How does a small protein hold a surface that is greasy along its strands and acidic in its loops? The target is a Jacalin-type lectin domain-containing protein from Laurasiatheria, and the binder is an 84-residue minibinder. Everything said here about structure and binding comes from computation; none of it has been measured in a laboratory.

Target sequence: MLLWLTFALLWSPTCWAQQVYGPGGGTYFSTSRDFQNNITGIRVFIGPLGLIKSVQVRYGSSWSEKYGAPGGTLQEIILQQEEHIIGIYGSYRSFLRYLVIYTDRGYSYPFGKDVGNTFIVFPDESDKVLTRVYGHYRPLGITSIGFEWDYPSF

Starting binder sequence: GVEVEGAKNMKNPKARAMYMALNHYTKKKGWKMFTSESDKGYYIFRIVDLKKEEADKFEKKLKQNVKEANVFREGKDIVIEVKQ

This is the structural model for those sequences.
Amino acid sequence: MLLWLTFALLWSPTCWAQQVYGPGGGTYFSTSRDFQNNITGIRVFIGPLGLIKSVQVRYGSSWSEKYGAPGGTLQEIILQQEEHIIGIYGSYRSFLRYLVIYTDRGYSYPFGKDVGNTFIVFPDESDKVLTRVYGHYRPLGITSIGFEWDYPSF
Amino acid sequence: GVEVEGAKNMKNPKARAMYMALNHYTKKKGWKMFTSESDKGYYIFRIVDLKKEEADKFEKKLKQNVKEANVFREGKDIVIEVKQ
Repeated sequence: MLLWLTFALLWSPTCWAQQVYGPGGGTYFSTSRDFQNNITGIRVFIGPLGLIKSVQVRYGSSWSEKYGAPGGTLQEIILQQEEHIIGIYGSYRSFLRYLVIYTDRGYSYPFGKDVGNTFIVFPDESDKVLTRVYGHYRPLGITSIGFEWDYPSF
Repeated sequence: GVEVEGAKNMKNPKARAMYMALNHYTKKKGWKMFTSESDKGYYIFRIVDLKKEEADKFEKKLKQNVKEANVFREGKDIVIEVKQ
């Protein structure tokens, strides 16, 4: 009886508000979701050690600020009209190393080099798309990353 | 974007995206995955010969993330049915 109550408290939705991938630690970040615009692009900045340092997300026609550690070499995609992100593969060691973005046009877009512990993420409903990116970073790069999925705008 | 060789014959682009992600993930894990089509309008992705712990964890992950696909076990295999 008491074990059930304790177990239920540990499984409450407030305790699992956000899933992240990576060891974590450092400064929290989240893109500021734009409820009027869909994600239309992704920028990933990769440092000389192959670590993913930071990201930017394009909402509508505007890029967000850069989230994460400064520096790195830019890799960028701009999605086609009505193209949305519907799946993600990634890998990490102490820092995020690799991301692949999969779209509802059947394309994939890789960033970085695939080393370390792997993860794969899809929305909980097939009509949901990527709407927000969040995580943590330290001076060398991103230490964890998470993804929010929701129905697209319009 | 980059297409995976086995995905070019899939006309449903959402199924193609899921195939590409699963194909990459399973290859990295050292798992074998086979694809086929059912006569009921589904693509079938079969991941074979998994250890029980691996299958339990991955089946749970797939069911939490892809509720509209049919995900189930057959012996040591995980079967994923995705509408064409």

The target's strands offer Ile86, Tyr89, Tyr102, Ile120 and Phe122, which favor nonpolar and aromatic partners. Its loops carry Asp104, Asp114, Asp124, Glu125 and Asp127, which favor positive charge or hydrogen bonding. In the starting model, the binder's first helix covers much of this surface: Ala17, Met18, Ala21 and Tyr25 meet the greasy strands, while Lys14, His24 and Lys28 reach polar or acidic groups. Near the binder's start, the backbone of Val2 pairs with that of the target's Ser108. Each mutant below is compared with the best design so far, which at first is this starting binder.

## H24F

Could H24F cost the binder some of its grip on the target? Yes, the grip is predicted to loosen by a wide margin, so the starting binder remains the best design so far. His24, on the first helix, packs against the target's Tyr89 and Tyr98 and hydrogen-bonds to Asp114. The model cannot place Phe24 reliably, so its contacts are uncertain. A likely reason for the loss is that phenylalanine's side chain cannot hydrogen-bond to Asp114.

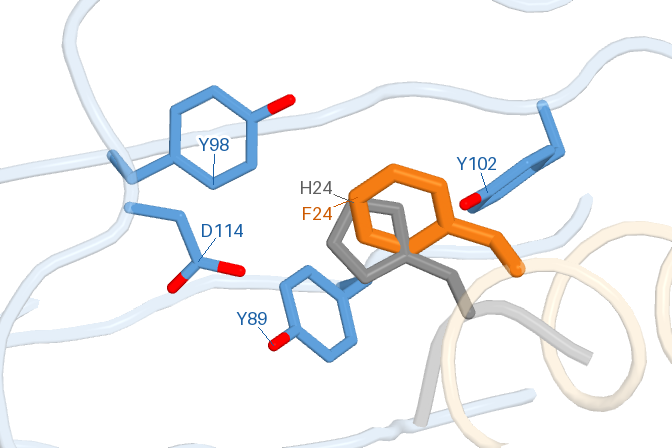
Close-up of H24F with the target's Tyr89, Tyr98, Tyr102 and Asp114; the old side chain is gray, the new one orange and the target's residues blue. In every panel, a dashed line is a polar contact in that particular model; the description keeps to bonds found in a majority of the models.

## A21Y

Is binding impaired by A21Y? Yes, it is predicted to be impaired, and the mutation is dropped. Ala21 sits on the first helix against the target's Tyr102, Ile120 and Phe122. Tyr21 gains Tyr89 but gives up Phe122. Nearby, the binder's Lys14 loses Ile86, Tyr25 loses Ile120 and Lys28 loses its packing on Thr118, although a few new contacts form elsewhere. Tyrosine is probably too large for a space that alanine fills neatly.

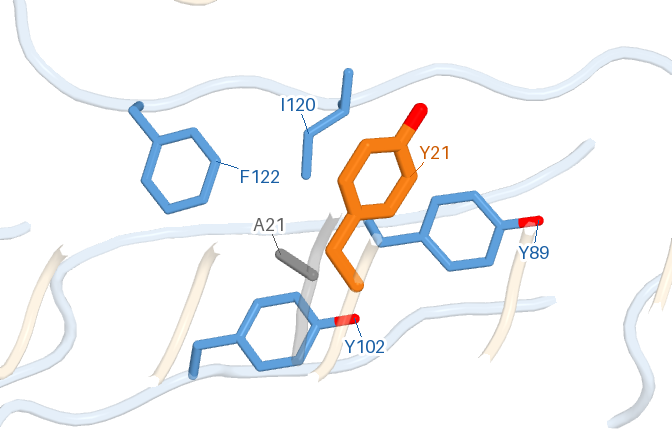
Close-up of A21Y with the target's Tyr89, Tyr102, Ile120 and Phe122.

## F58L

Imagine a version of this binder that differs from the best design so far only by F58L. How would its affinity for the target compare? It is predicted to be roughly unchanged, and the mutation is not carried forward. Residue 58 lies on the second helix and has no lasting contact with the target as either phenylalanine or leucine. That probably explains why the swap matters so little.

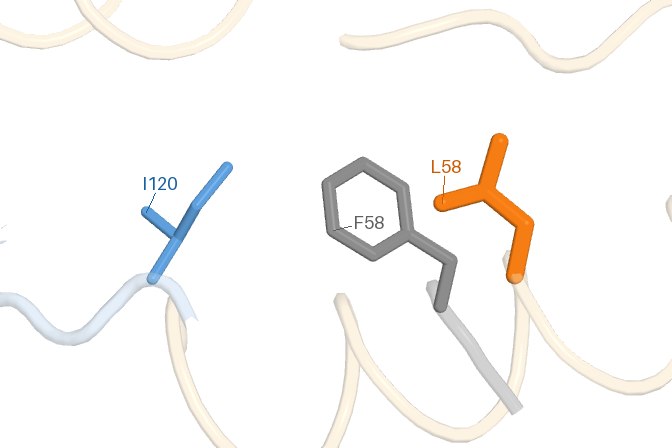
Close-up of F58L with the target's Ile120.

## K67Y

What happens to binding of the target when the binder carries K67Y? It probably deteriorates, according to the prediction, and Lys67 is kept. This loop residue only grazes the target's Asp124, whereas Tyr67 packs against both Pro123 and Asp124. The binder's Leu22 also gains Ile120. More contact, then, comes with a weaker prediction, and the contacts do not explain why. One possibility is the loss of lysine's positive charge beside an acidic residue.

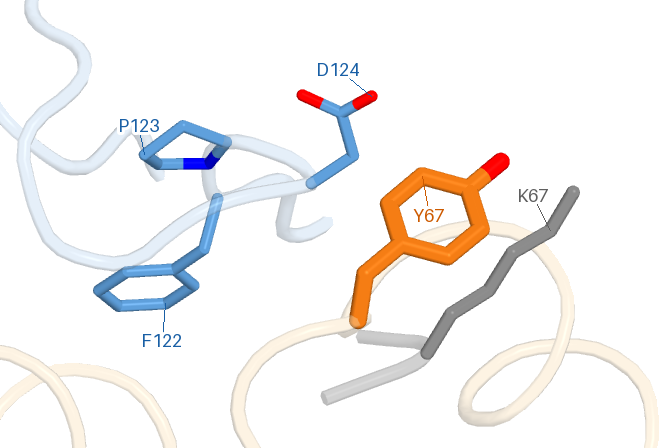
Close-up of K67Y, with the old binder laid onto the new pose and the target's Phe122, Pro123 and Asp124.

## E3K, A21H and K28L

What is the expected binding outcome of combining E3K, A21H and K28L, relative to the best design so far? It is likely to be much impaired, and none of the three mutations is kept. Lys3, in the loop near the binder's start, gains packing on the target's Tyr107. His21 reaches Tyr89 but loses Phe122, and Leu28 keeps Asp114 but loses Thr118. His24 also loses its hydrogen bond to Asp114. Leucine cannot offer lysine's charge to Asp114, which may contribute, but the mutations came together and the blame cannot be divided.

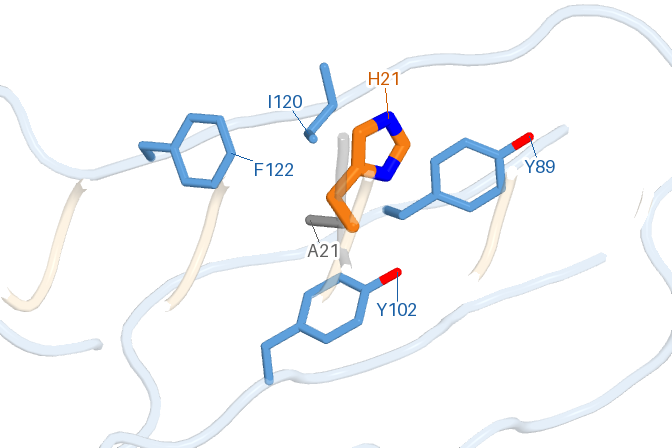
Close-up of A21H with the target's Tyr89, Tyr102, Ile120 and Phe122.

## K14E, K28I and V66I

Could K14E, K28I and V66I together cost the binder some of its grip on the target? Yes, the grip is predicted to loosen, and all three mutations are discarded. On the first helix, Lys14 packs against the target's Ile86 and hydrogen-bonds to the backbone of Ser126. Glu14 bonds to the backbone of Asp127 instead, which brings two negative charges close together. Ile28 merely grazes Tyr89 and Asp114, while Ile66, in the loop after the second helix, still packs on Phe122. The repulsion at position 14 is a plausible cost, though not an isolated one.

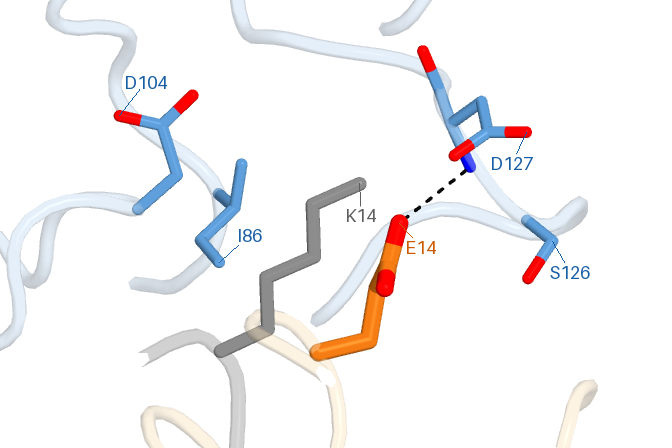
Close-up of K14E with the target's Ile86, Asp104, Ser126 and Asp127.

## H24D

Is binding impaired by H24D? Not at all; it is predicted to be enhanced, and H24D joins the best design so far. Asp24 still packs on the target's Tyr89, but it exchanges the hydrogen bond to Asp114 for one to Tyr102. Elsewhere, the binder's Lys28 gains a hydrogen bond to Thr118. A compact side chain that can hydrogen-bond probably suits this tyrosine-rich spot, in keeping with the poor prediction for phenylalanine here.

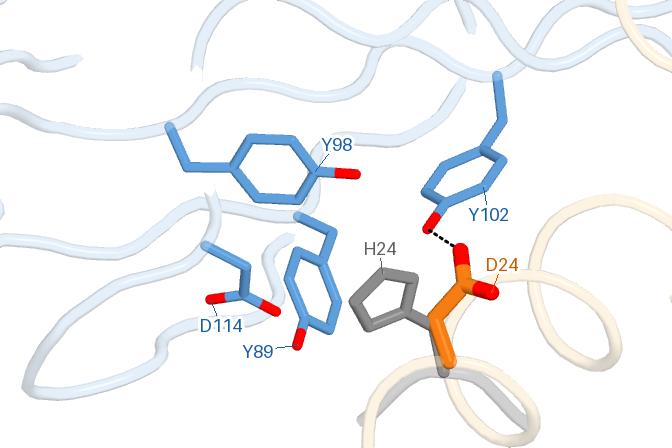
Close-up of H24D with the target's Tyr89, Tyr98, Tyr102 and Asp114.

## N65D

Imagine a version of this binder that differs from the best design so far only by N65D. How would its affinity for the target compare? It is predicted to be about the same, so Asn65 stays. Asn65, on the second helix, hydrogen-bonds to the target's Tyr21, packs on Tyr21 and Val121, and pairs through its backbone with Phe122. Asp65 only skims the neighboring surface. Meanwhile the binder's Lys14 gains a salt bridge with Asp127 and a hydrogen bond to the backbone of Ser126, which may offset the loss.

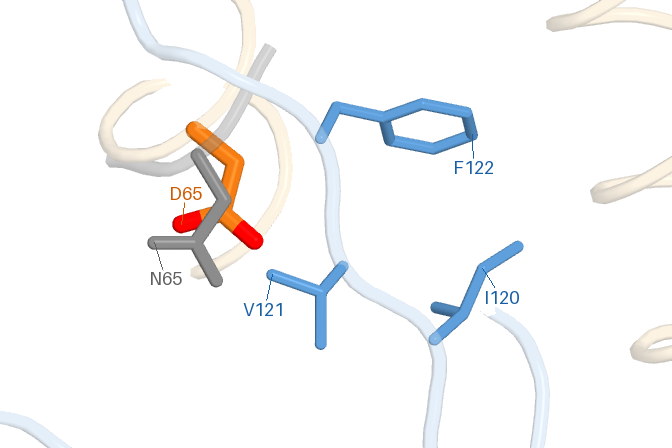
Close-up of N65D, with the old binder laid onto the new pose and the target's Ile120, Val121 and Phe122.

## N65V, V66W and E68L

What happens to binding of the target when the binder carries N65V, V66W and E68L? It probably deteriorates, according to the prediction, and none of the three is kept. Val65 packs on the target's Phe122 but loses the hydrogen bond to Tyr21. Trp66 stays on Phe122. Leu68, in the following loop, keeps Ser126 but loses Asp124, Glu125 and a hydrogen bond to the backbone of Ser126. Lost hydrogen bonding is a reasonable suspect, but the three effects cannot be separated.

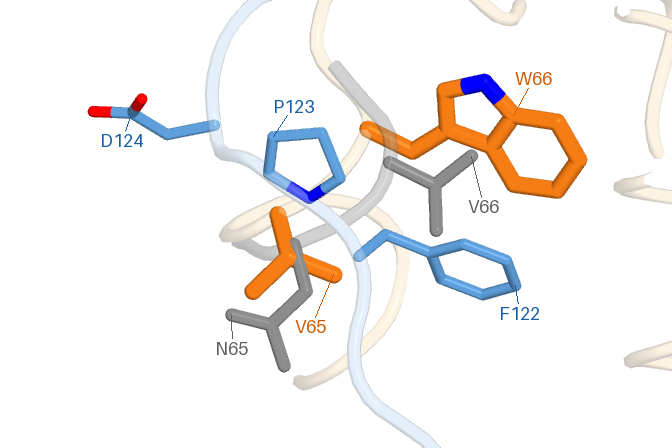
Close-up of N65V and V66W, with the old binder laid onto the new pose and the target's Phe122, Pro123 and Asp124.

## A17G

What is the expected binding outcome of A17G relative to the best design so far? It is likely to be impaired, and Ala17 stays. This first-helix residue packs against the target's Ile86, Tyr102 and Phe122. Gly17 barely meets Ile86 and Tyr102 and no longer reaches Phe122. The binder's Lys28 also loses its salt bridge with Asp114, though Lys14 gains one with Asp127. Glycine lacks even alanine's small methyl group, which probably leaves the greasy surface poorly covered.

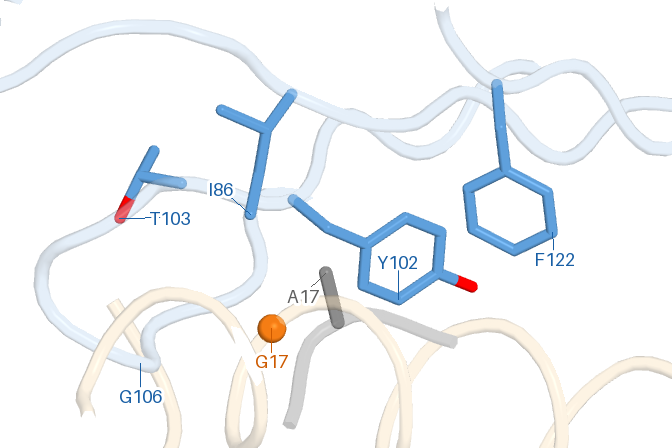
Close-up of A17G with the target's Ile86, Tyr102, Thr103, Gly106 and Phe122.

## A21I

Could A21I cost the binder some of its grip on the target? Yes, the grip is predicted to loosen greatly, and Ala21 stays. Ile21 keeps the target's Tyr102, Ile120 and Phe122 and adds Gly87, so its own contacts look richer. Yet the binder's Lys14 loses Phe122 and Pro123, and Ala17 loses Phe122. As with tyrosine, the likely trouble is bulk: the larger side chain fits only at its neighbors' expense.

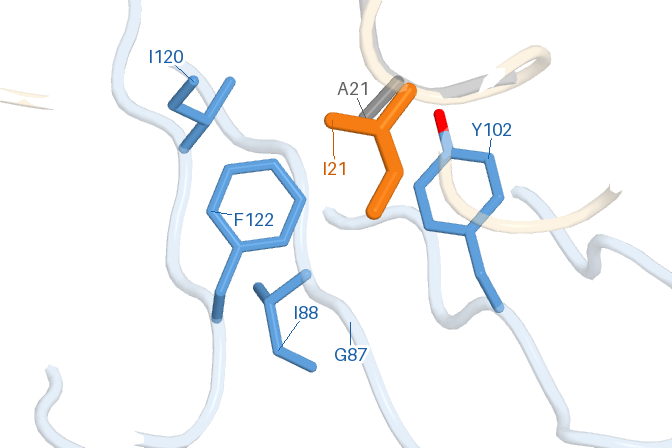
Close-up of A21I with the target's Gly87, Ile88, Tyr102, Ile120 and Phe122.

## M18L, L22G and V66G

Is binding impaired by M18L, L22G and V66G together? Yes, it is predicted to be impaired, and the set is dropped. Leu18, on the first helix, packs on the target's Phe122 just as Met18 does. Gly22 gives up a faint touch on Ile120, and Gly66 gives up Val66's packing on Phe122. The binder's Asn65 also loses Tyr21. Removing two nonpolar side chains probably hurts, but the test does not show how much each matters.

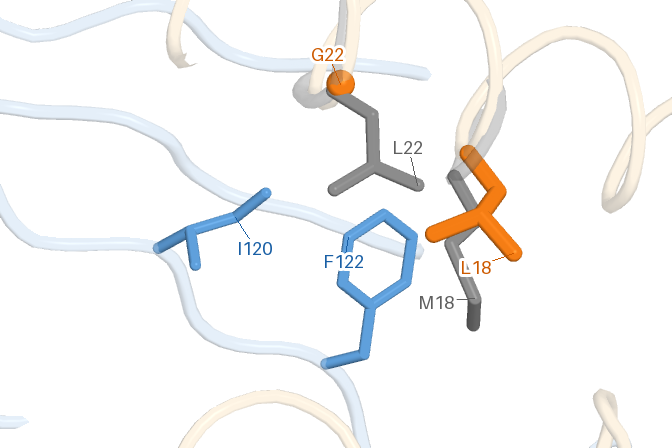
Close-up of M18L and L22G with the target's Ile120 and Phe122.

## K61M

Imagine a version of this binder that differs from the best design so far only by K61M. How would its affinity for the target compare? It is predicted to be much higher, and K61M joins H24D in the best design so far. Lys61, on the second helix, hydrogen-bonds to the backbone of the target's Thr118. Met61 gives that up and packs on Ile120 instead. An uncharged, flexible, nonpolar side chain is probably a better match for isoleucine.

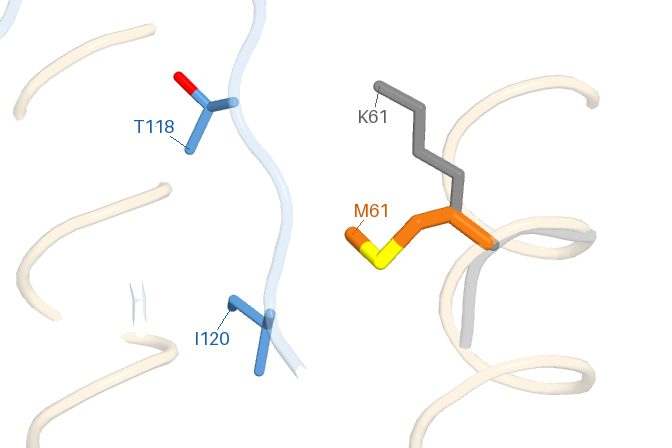
Close-up of K61M with the target's Thr118 and Ile120.

## E3D, R16L and A17L

What happens to binding of the target when the binder carries E3D, R16L and A17L? It probably deteriorates badly, according to the prediction, and all three are rejected. Before the change, Glu3 grazes the target's Gly106, Arg16 packs on that same glycine, and Ala17 packs on Ile86 and Phe122. None of the replacements can be placed with confidence, so the contacts cannot say which mutation does the harm. Leucine's extra bulk at position 17 is one possible cause.

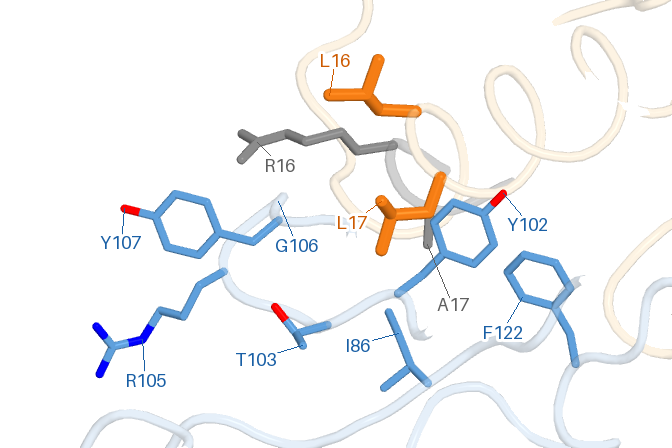
Close-up of A17L and R16L with the target's Ile86, Tyr102, Thr103, Arg105, Gly106, Tyr107 and Phe122.

## K14Y, M18L and E68L

What is the expected binding outcome of combining K14Y, M18L and E68L, relative to the best design so far? It is likely to be improved, and all three mutations are carried forward alongside H24D and K61M. Lys14 packs only on the target's Ser126 here. Tyr14 packs on Ile86, Pro123, Ser126 and Asp127 and hydrogen-bonds to the backbone of Lys128. Leu18 stays on Phe122, while Leu68 trades Asp124, Glu125 and Ser126 for Phe122 and Pro123. The broader nonpolar and aromatic contact may help, but no single mutation can claim the gain.

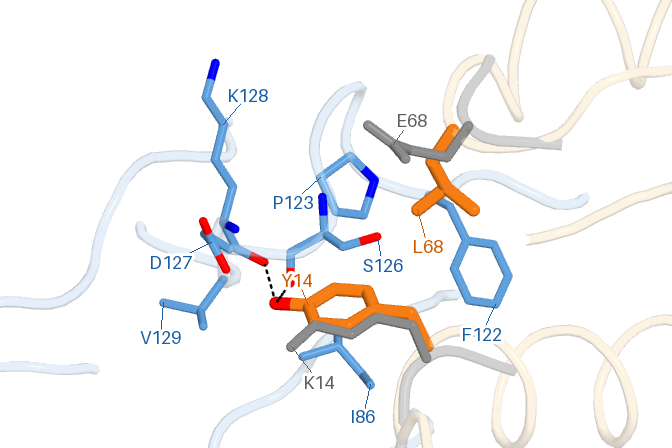
Close-up of K14Y and E68L with the target's Ile86, Phe122, Pro123, Ser126, Asp127, Lys128 and Val129.

## Y25R

Could Y25R cost the binder some of its grip on the target? No, the grip is predicted to stay much as before, and Tyr25 is retained. Tyr25, on the first helix, packs on the target's Tyr89, Thr118 and Ile120. Arg25 loses Ile120 but still packs on the other two and hydrogen-bonds to both. The new polar contacts may compensate for the lost nonpolar one. The binder's Tyr14 also shifts, losing Ile86 and gaining Phe122.

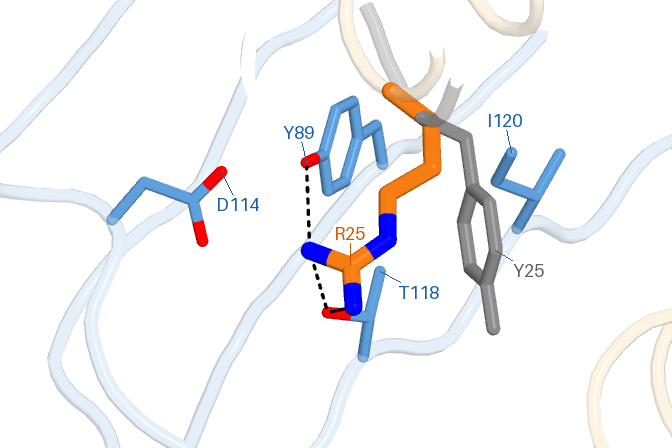
Close-up of Y25R with the target's Tyr89, Asp114, Thr118 and Ile120.

## What this target wants

The overall best design carries K14Y, M18L, H24D, K61M and E68L, and its binding is predicted to be far better than that of the starting binder.

Final binder sequence: GVEVEGAKNMKNPYARALYMALNDYTKKKGWKMFTSESDKGYYIFRIVDLKKEEADKFEKMLKQNVKLANVFREGKDIVIEVKQ

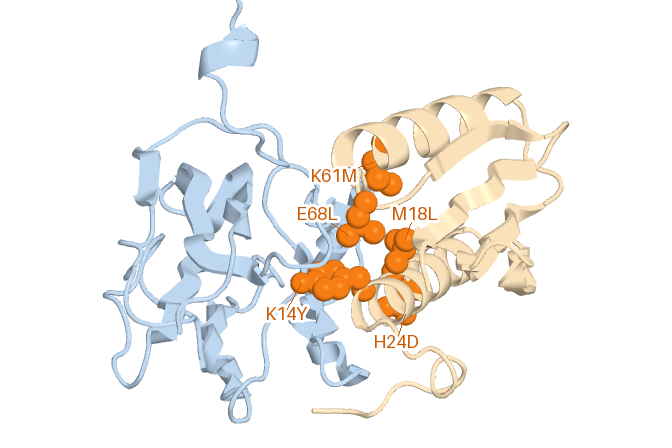
The whole final complex, with the target pale blue, the binder pale orange and the side chains that differ from the start shown as orange spheres.

The predictions favor a first helix that lies close to the target's strands. Position 21 wants small alanine: tyrosine and isoleucine each do worse alone, and histidine appears in a losing set. Position 17 also favors alanine, since glycine covers too little and leucine belongs to a set that fares badly. Position 24 wants a compact side chain that can hydrogen-bond; aspartate, beside the target's Tyr89 and Tyr102, is preferred to histidine, and phenylalanine is best avoided. Position 25 accepts tyrosine or arginine.

On the second helix, position 61 favors nonpolar methionine against Ile120. Asparagine or aspartate serves at position 65, while position 58 tolerates leucine or phenylalanine.

The acidic loops call for care with charge. Lysine at position 28 can pair with Asp114, and its nonpolar replacements appear only in losing sets. Lysine is also preferred to tyrosine at position 67. Glutamate at position 14 sits near Asp127 in a losing set, whereas tyrosine there belongs to a winning one.

Some questions stay open. Leucine at positions 18 and 68 appears in both winning and losing sets, so its own effect is unknown. Valine at position 66 covers Phe122, and its replacements have been tried only in losing combinations. The broad lesson is to match greasy surface with well-sized nonpolar groups, keep hydrogen bonds where the target is polar, and not to assume that more contact means better binding.